# Nanobody mutations against an HNH domain-containing protein

The target was an HNH domain-containing protein from Segatella copri.

Target sequence: MGNSIKVNQKELISLWNKAKKVEGKPPAIWRKDIAGAWIRYDQYGKRTPYGWEVSYIRPLSKGGNRDFDNLQLLHWRNNKYKGEDYPVCRTCVSSDGNVNIEKIRIWQIE

Starting nanobody, numbered sequentially rather than by an antibody scheme: QVQLVESGGGLVQAEGSLRLSCLVSGDIFNLAVLGWYRQAPGKQREFVARITVYGRTKYADSVRGRFTISKDNSKKTLYLQMGSLQPEDTAVYYCRLNLESVYWGQGTQVTVSS

Predicted structure:
Amino acid sequence: MGNSIKVNQKELISLWNKAKKVEGKPPAIWRKDIAGAWIRYDQYGKRTPYGWEVSYIRPLSKGGNRDFDNLQLLHWRNNKYKGEDYPVCRTCVSSDGNVNIEKIRIWQIE
Amino acid sequence: QVQLVESGGGLVQAEGSLRLSCLVSGDIFNLAVLGWYRQAPGKQREFVARITVYGRTKYADSVRGRFTISKDNSKKTLYLQMGSLQPEDTAVYYCRLNLESVYWGQGTQVTVSS
């Protein structure tokens, strides 16, 4: 529940383009979230190994808005781990090469 | 264990340019809010610019349009490109890293002569 939102298809495509590309991987299919976790386009909204969600950078409960600049893509486990934490948050999935790994990271958002 | 090392300061004539660098040791560079502050003699340390993990920038009004903050994640280096320098920009410039706690560099002197 927490910090995730549903977006329309046009918004989804625009948001996908915000995520980090990886050299040698098709950017229409594979990206990484800010924590370095692999996400796959067709796994949007699914709680699968490469599933992901659209999340607020600054949660609405903490004064965030719904503008495009306040939206990000997160692996679903990272979004759940972050919750509504702000301005410091934690994530739990990153990557090593082509493999997602368990790695807790602390982030200063603002 | 976290170290911030500034370089690039010096003496420059008014209207000149200077580029400051801050090399950050440790694995926290990409996790943090990074910024530049400055302190002139007899004054309090003041905000100059900062950049977030998302690449969003903010500038003090006094430097907007003349200074550009940027970073290179692969080199773990924060930059401040300073243009159209004026004598009132004379100060010690400090690199600042914030990740739960605040870390400061040693500072680098910038002196702008008229």

All structures and binding effects here were computed, not measured, and could be mistaken.

## Around the target's Trp107

When introduced into the starting binder, Val53Ile had essentially no predicted effect on binding. In CDR2, Val53 only grazed the target's Ile34, Trp107 and Gln108, while the longer isoleucine rested against Trp107. That extra hydrophobic contact apparently bought little, and the parent (the best design so far) kept its valine.

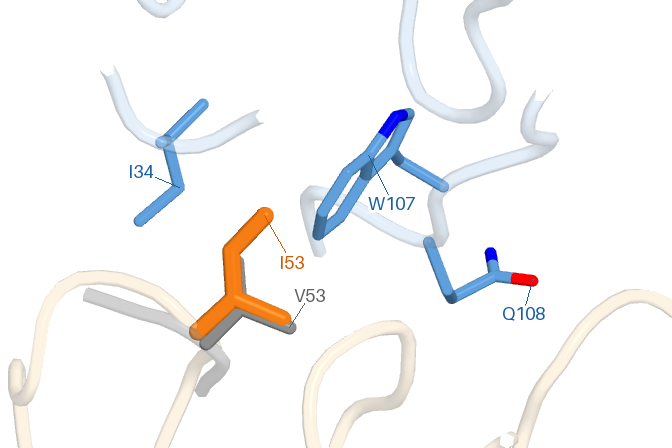
Val53Ile near target Ile34, Trp107 and Gln108, with the old side chain in gray, the new one in orange and target residues in blue. Throughout, dashed lines are the polar contacts of just the one model drawn; a bond that most other predictions lack is treated as absent in the text.

Binding-wise, the Leu31Phe variant was predicted to be improved, and it became the parent. Both versions of this CDR1 residue lay against Arg105 and Trp107 on a target strand and made a backbone-to-backbone hydrogen bond with its Gln108. The binder's Val53 now reached Trp107 too. A flat aromatic ring probably covered the arginine and tryptophan side chains better than leucine had.

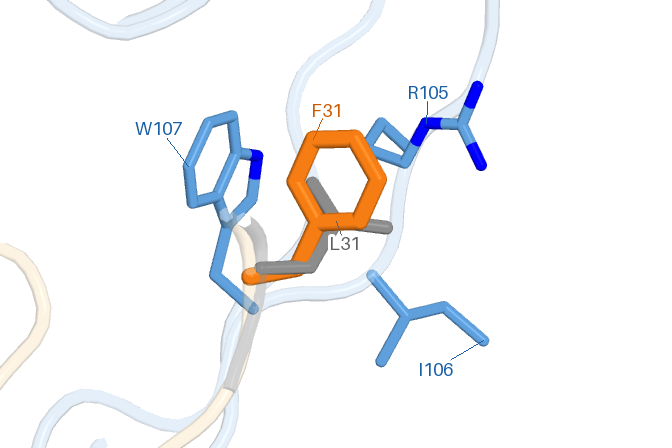
Leu31Phe beside target Arg105, Ile106 and Trp107.

Scoring of Phe31Leu + Leu99Pro placed its predicted binding far below the parent's, and no reliable complex emerged. The first mutation merely restored the starting residue, which pointed to the proline as the main problem. Leu99, in CDR3, had covered the target's Ile106, Trp107 and Gln108. Proline has less reach and restricts the backbone, so it may have both removed that cover and distorted the loop.

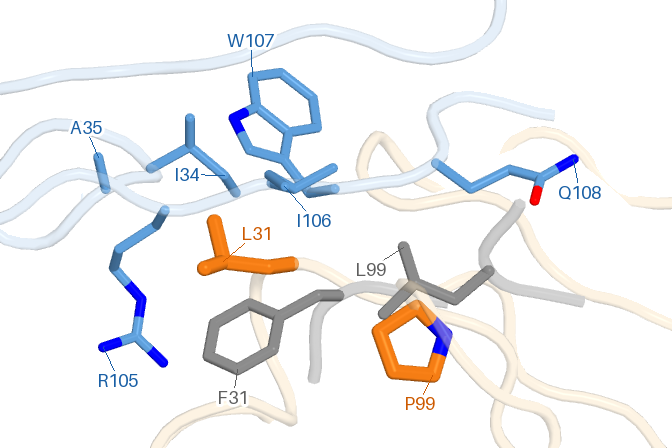
Phe31Leu + Leu99Pro with target residues including Arg105, Ile106, Trp107 and Gln108.

Val53Ile + Leu99Ala amounted to a large predicted downgrade, again without a trustworthy binding pose. Val53 had touched the target's Trp107, but isoleucine there had been harmless in the starting design. Suspicion therefore fell on Leu99Ala, whose lone methyl group could hardly replace a leucine spread across the target strand.

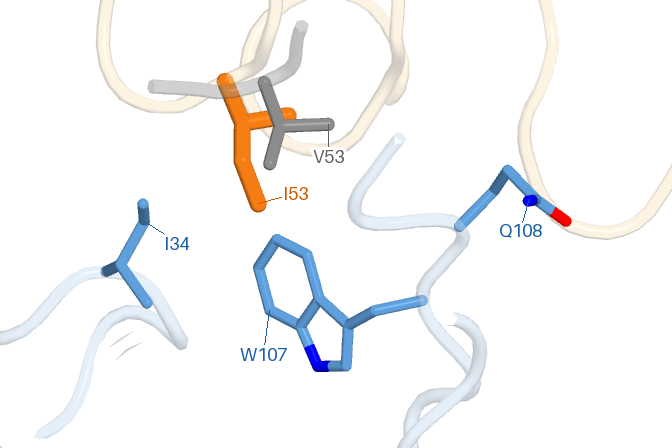
The Val53Ile mutation of this pair, near target Ile34, Trp107 and Gln108.

## The target's Gln72 patch and the neighbouring strand

Engineered into the parent, Tyr54Val greatly loosened predicted binding. Tyr54, in CDR2, had nestled against the target's Ile34, Ile57 and Gln72 and hydrogen-bonded to that glutamine. Valine kept both isoleucine contacts but lost Gln72 entirely. Elsewhere, the binder's Val53 picked up Ile34, and its Asn98 lost a hydrogen bond to target Gln108. The patch seemed to need a side chain long enough to reach Gln72 and polar enough to bond with it.

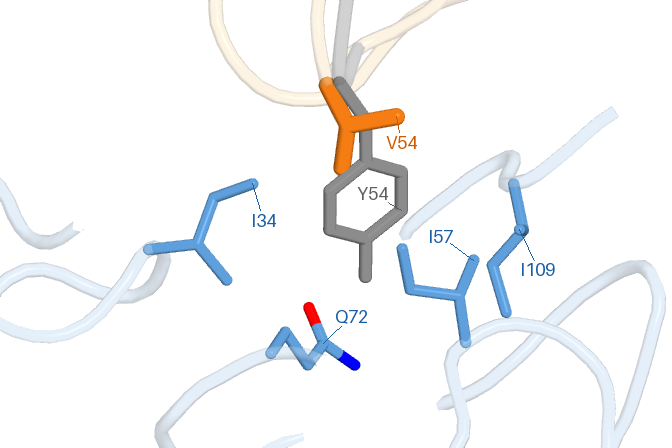
Tyr54Val with target Ile34, Ile57, Gln72 and Ile109.

Predicted binding after Asp27Gly + Leu99Ile was worse than the parent's. Asp27, in CDR1, had only brushed the target's Arg105, and glycine made no lasting contact. Ile99 held on to target Ile106 and Gln108 but lost Trp107, perhaps because isoleucine branches closer to the backbone than leucine. Either mutation could have caused the drop.

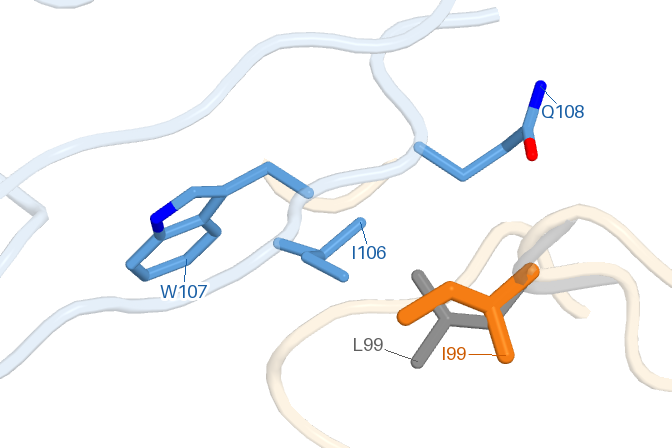
Leu99Ile against target Ile106, Trp107 and Gln108.

Introducing Val33Leu + Tyr54His improved predicted binding, and both mutations were carried forward in a new parent. Leu33, in CDR1, met the target's Gln108 and Glu110 as valine had. His54 kept all of tyrosine's partners, including the hydrogen bond to Gln72, and added target Ile109, while the binder's Val53 gained Ile34. Hydrogen bonds to target Gln108 from the binder's Asn98 and Glu100 backbone disappeared, so a snugger fit may have outweighed them. Neither mutation was tested alone, which left the credit undivided.

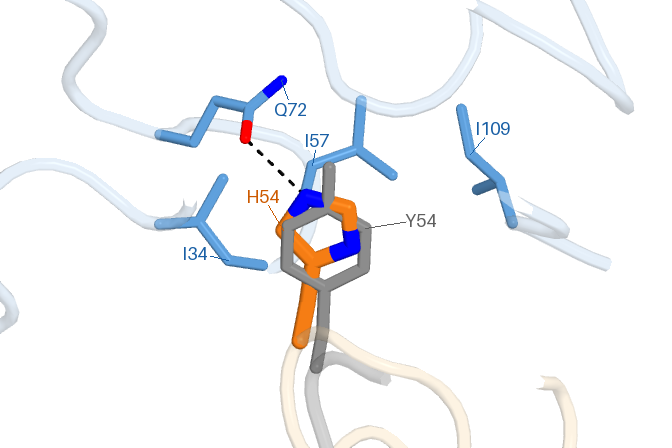
Tyr54His among target Ile34, Ile57, Gln72 and Ile109.

For binding, the Leu33Tyr + His54Trp variant was predicted to be severely impaired, and it could not be placed on the target with confidence. Bulkier rings replaced both the leucine over target Gln108 and Glu110 and the histidine in the Gln72 patch. Crowding at one or both sites was a plausible cause, although there were no dependable new contacts to check.

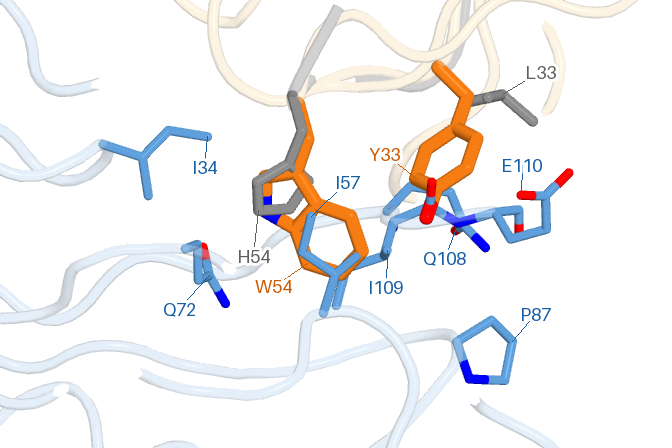
Leu33Tyr + His54Trp laid onto the parent's pose, with target residues including Ile34, Ile57, Gln72, Gln108 and Glu110.

## CDR1 and the target strand

Asn30Gly + Val53Ile scored far below the parent in predicted binding. Binder position 30 skimmed the target's Trp107 before and after. Ile53 kept Trp107 but traded target Ile34 for Ile109. Meanwhile the binder's His54 lost both of those isoleucines, and its Leu99 lost Gln108. Glycine may have made CDR1 too flexible, or the once-tolerated Ile53 may have displaced its new neighbour, His54.

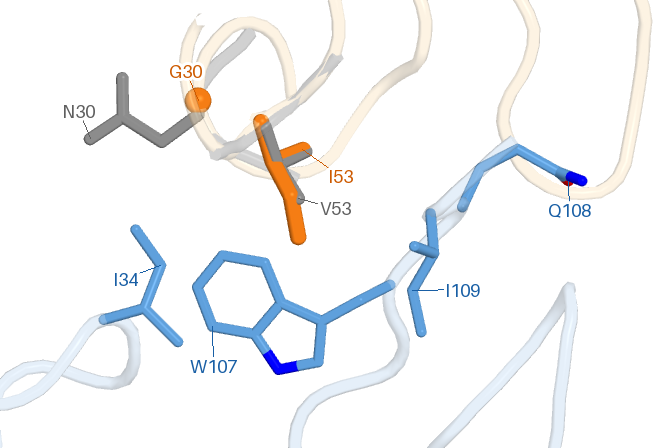
Asn30Gly + Val53Ile near target Ile34, Trp107, Gln108 and Ile109.

Think of Phe31Tyr + Leu33Gln as a major downgrade in the predictions. Tyr31 retained phenylalanine's contacts with the target's Arg105 and Trp107, along with the backbone bond to Gln108. Gln33, however, hardly reached target Gln108 and Glu110, where leucine had sat closely. Although those residues are polar, their side chains have hydrocarbon stems, which may suit a nonpolar partner.

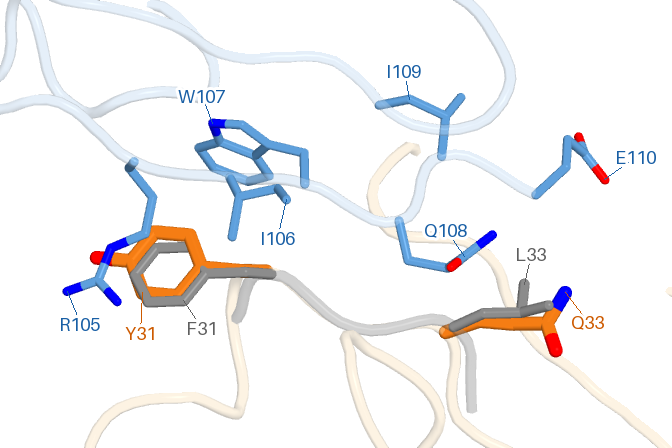
Phe31Tyr + Leu33Gln along the target from Arg105 to Glu110.

Made alone in the parent, Phe31Tyr loosened predicted binding. Tyrosine kept the existing contacts and even added a hydrogen bond to the target's Arg105, so the contacts did not explain the loss. Possibly that bond failed to repay the cost of stripping water from the hydroxyl. The drop was smaller than in the double mutant, suggesting that Leu33Gln had done harm of its own.

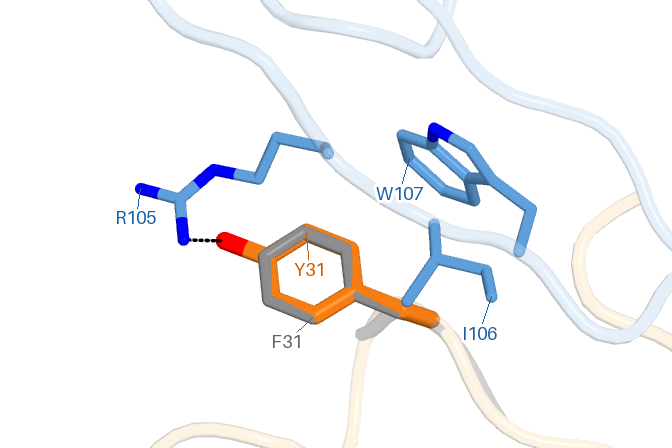
Phe31Tyr beside target Arg105, Ile106 and Trp107.

After Phe31Ile + Arg56Tyr, computed binding was much worse than the parent's. Ile31 kept the target's Trp107 and the backbone bond to Gln108 but lost Arg105. In CDR2, Arg56 had formed a salt bridge with target Asp69. Tyrosine instead leaned on that residue and hydrogen-bonded to its backbone and to target Lys18. The binder's Glu100 regained its backbone bond to Gln108, but Val53 and Leu99 slipped off target Ile34 and Gln108, respectively. New hydrogen bonds apparently could not offset the lost packing and charge pairing.

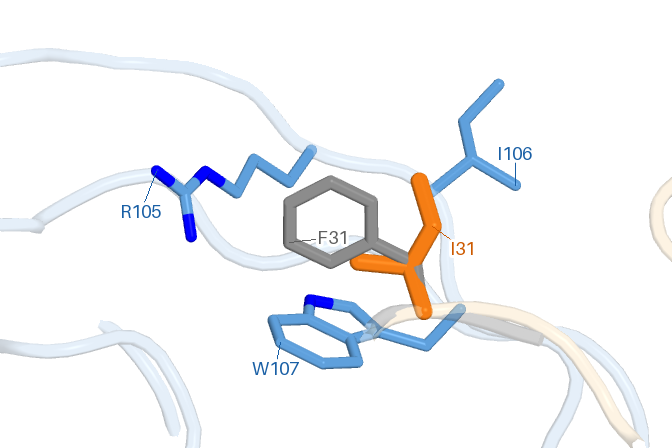
Phe31Ile next to target Arg105, Ile106 and Trp107.

## The target's acidic loop residues

Putting Ala32Pro + Arg50Gln into the parent sharply impaired predicted binding. Ala32, in CDR1, had been in faint contact with the target's Gln108, whereas proline pressed on Trp107. In CDR2, neutral Gln50 lost arginine's salt bridge to target Glu110. The nanobody shifted: its Phe31 gave up Arg105, Trp107 and the backbone bond to Gln108, while its Phe29 landed on target Lys20, Lys32 and Ile34. Proline may have bent CDR1 away from the strand, or the missing salt bridge may have let the binder slide.

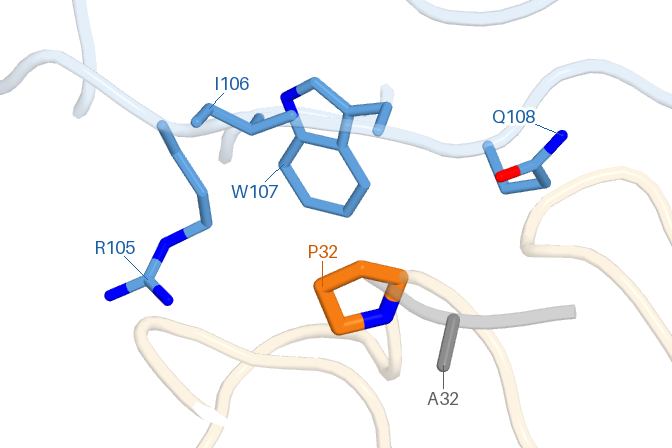
Ala32Pro by the target strand from Arg105 to Gln108.

The Thr52Ser variant was predicted to be impaired in binding. Thr52, in CDR2, sat at the fringe of the target's Ile109 and Glu110, and serine moved up against Glu110. That glutamate switched its salt bridge from the binder's Arg50 to Arg56. Binder Leu33 gained a backbone bond to Gln108 and Val53 reached Ile109, but His54 lost Ile109 and Leu99 lost Gln108. Threonine's methyl group may thus have helped position its neighbours despite contributing little contact itself.

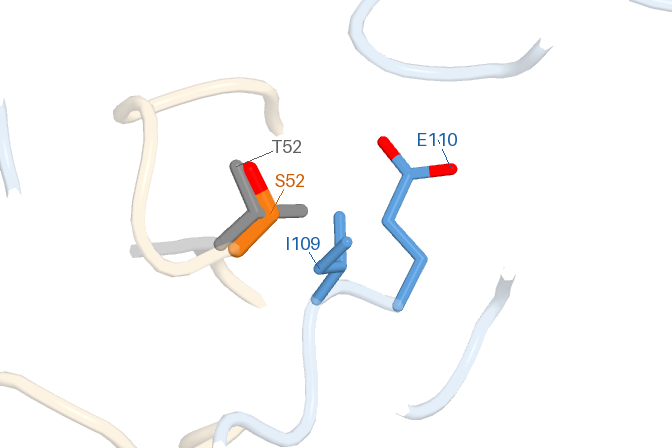
Thr52Ser near target Ile109 and Glu110.

Predicted binding put Asp27Pro + Arg56Gly well below the parent, by a large margin. Binder position 27 had no stable target contact either way, and Gly56 lost the salt bridge to target Asp69. The binder changed position, and its His54 no longer lay against target Gln72. Besides removing charges, these mutations could have stiffened CDR1 and slackened CDR2, so the salt bridge was only one suspect.

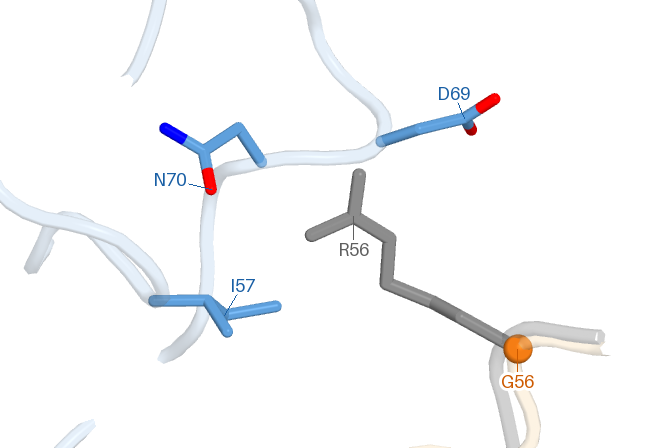
Arg56Gly near target Ile57, Asp69 and Asn70.

## CDR3 and the rim of the interface

Asn30Met + Asn98Leu came out as a predicted downgrade. Met30 only glanced off the target's Trp107, as asparagine had, and added a similarly light touch on Ile34. Leu98, in CDR3, still rested on target Gln108. However, the binder's His54 lost Ile109 and its Leu99 lost Gln108. The more hydrophobic pair seemed to disturb existing contacts without finding substantial new ones.

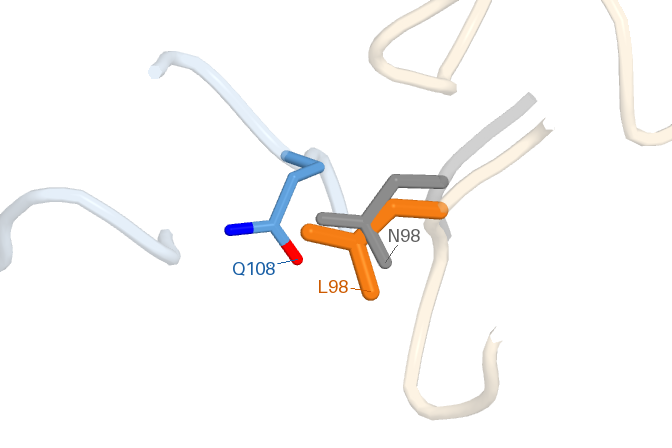
Asn98Leu against target Gln108.

Built into the parent, Asn30Phe + Arg56Ala roughly preserved predicted binding, and the parent was kept. Phe30 stayed at the edge of the target's Trp107, and Ala56 gave up the salt bridge to Asp69. The binder's Glu100 recovered its backbone bond to target Gln108, while His54 lost its packing against Gln72. Unless Phe30 was compensating, the Asp69 salt bridge mattered little, and the earlier losses involving position 56 probably had other causes.

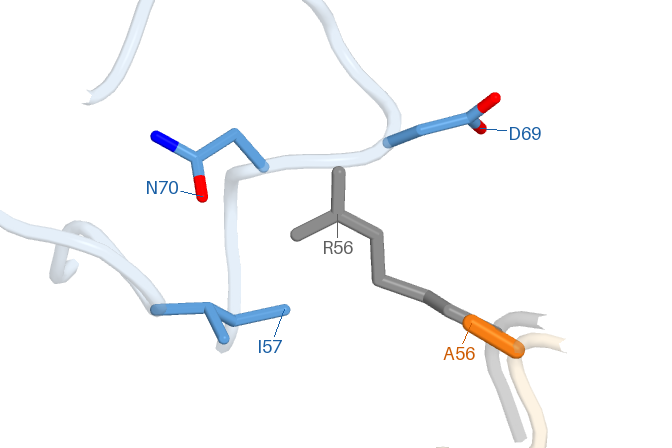
Arg56Ala near target Ile57, Asp69 and Asn70.

Binding after Glu100Ala was predicted to be worse than the parent's. This CDR3 glutamate had lain against the target's Ile106, whereas alanine only just reached Gln108. No salt bridge was involved, so the glutamate's length probably mattered, with its hydrocarbon stem covering the isoleucine.

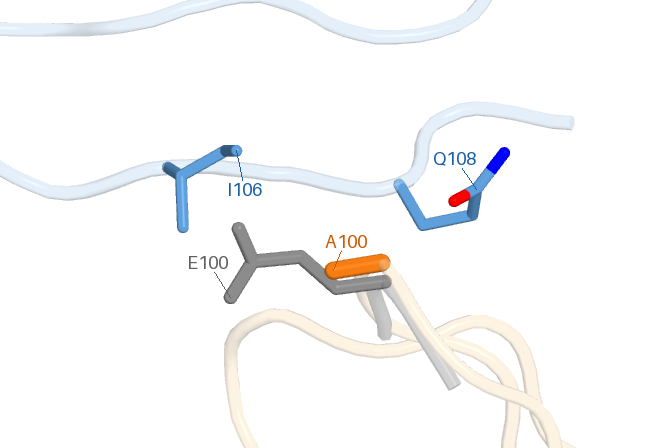
Glu100Ala near target Ile106 and Gln108.

## The interface as a whole

The best design carried Leu31Phe + Val33Leu + Tyr54His. It was predicted to bind far better than the starting nanobody, with a confidently modelled interface.

Final sequence: QVQLVESGGGLVQAEGSLRLSCLVSGDIFNFALLGWYRQAPGKQREFVARITVHGRTKYADSVRGRFTISKDNSKKTLYLQMGSLQPEDTAVYYCRLNLESVYWGQGTQVTVSS

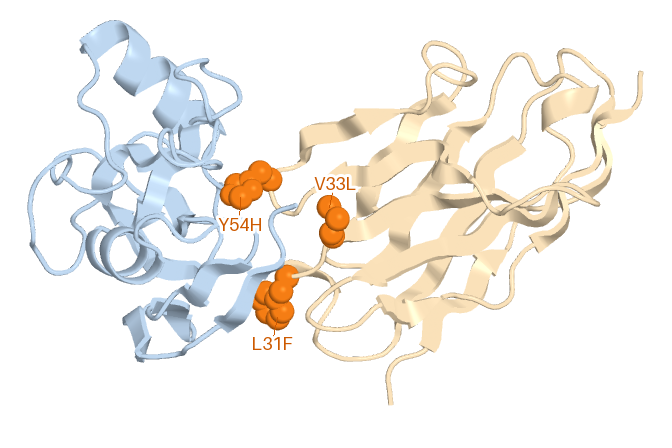
The final complex, with the target in pale blue, the binder in pale orange and side chains that differ from the start as orange spheres.

The predictions favored close, mostly nonpolar cover of the target from Arg105 to Glu110. At binder position 31, that meant phenylalanine over Arg105 and Trp107, with its backbone bonded to Gln108. Leucine suited position 99, across Ile106 to Gln108, and position 33, over Gln108 and Glu110. Glu100 supplied the reach to cover Ile106.

In CDR2, the predictions favored a ring at position 54 that could sit against the target's Ile34 and Ile57 while hydrogen-bonding to Gln72, as histidine and tyrosine did. Valine at 53 and threonine at 52 were worth retaining beside it. The binder's Arg50 paired with Glu110 but was never changed alone, and the salt bridge from Arg56 to Asp69 looked more expendable.

The predictions disfavored shortening binder positions 54 or 100, replacing Leu99, adding a hydroxyl at 31 and putting glutamine at 33. Bulky rings at 33 and 54 together also fared badly, as did every variant that put proline or glycine into a CDR, though those always came with a second mutation. Extra hydrogen bonds gave no assurance of better predicted binding, especially when existing packing was lost.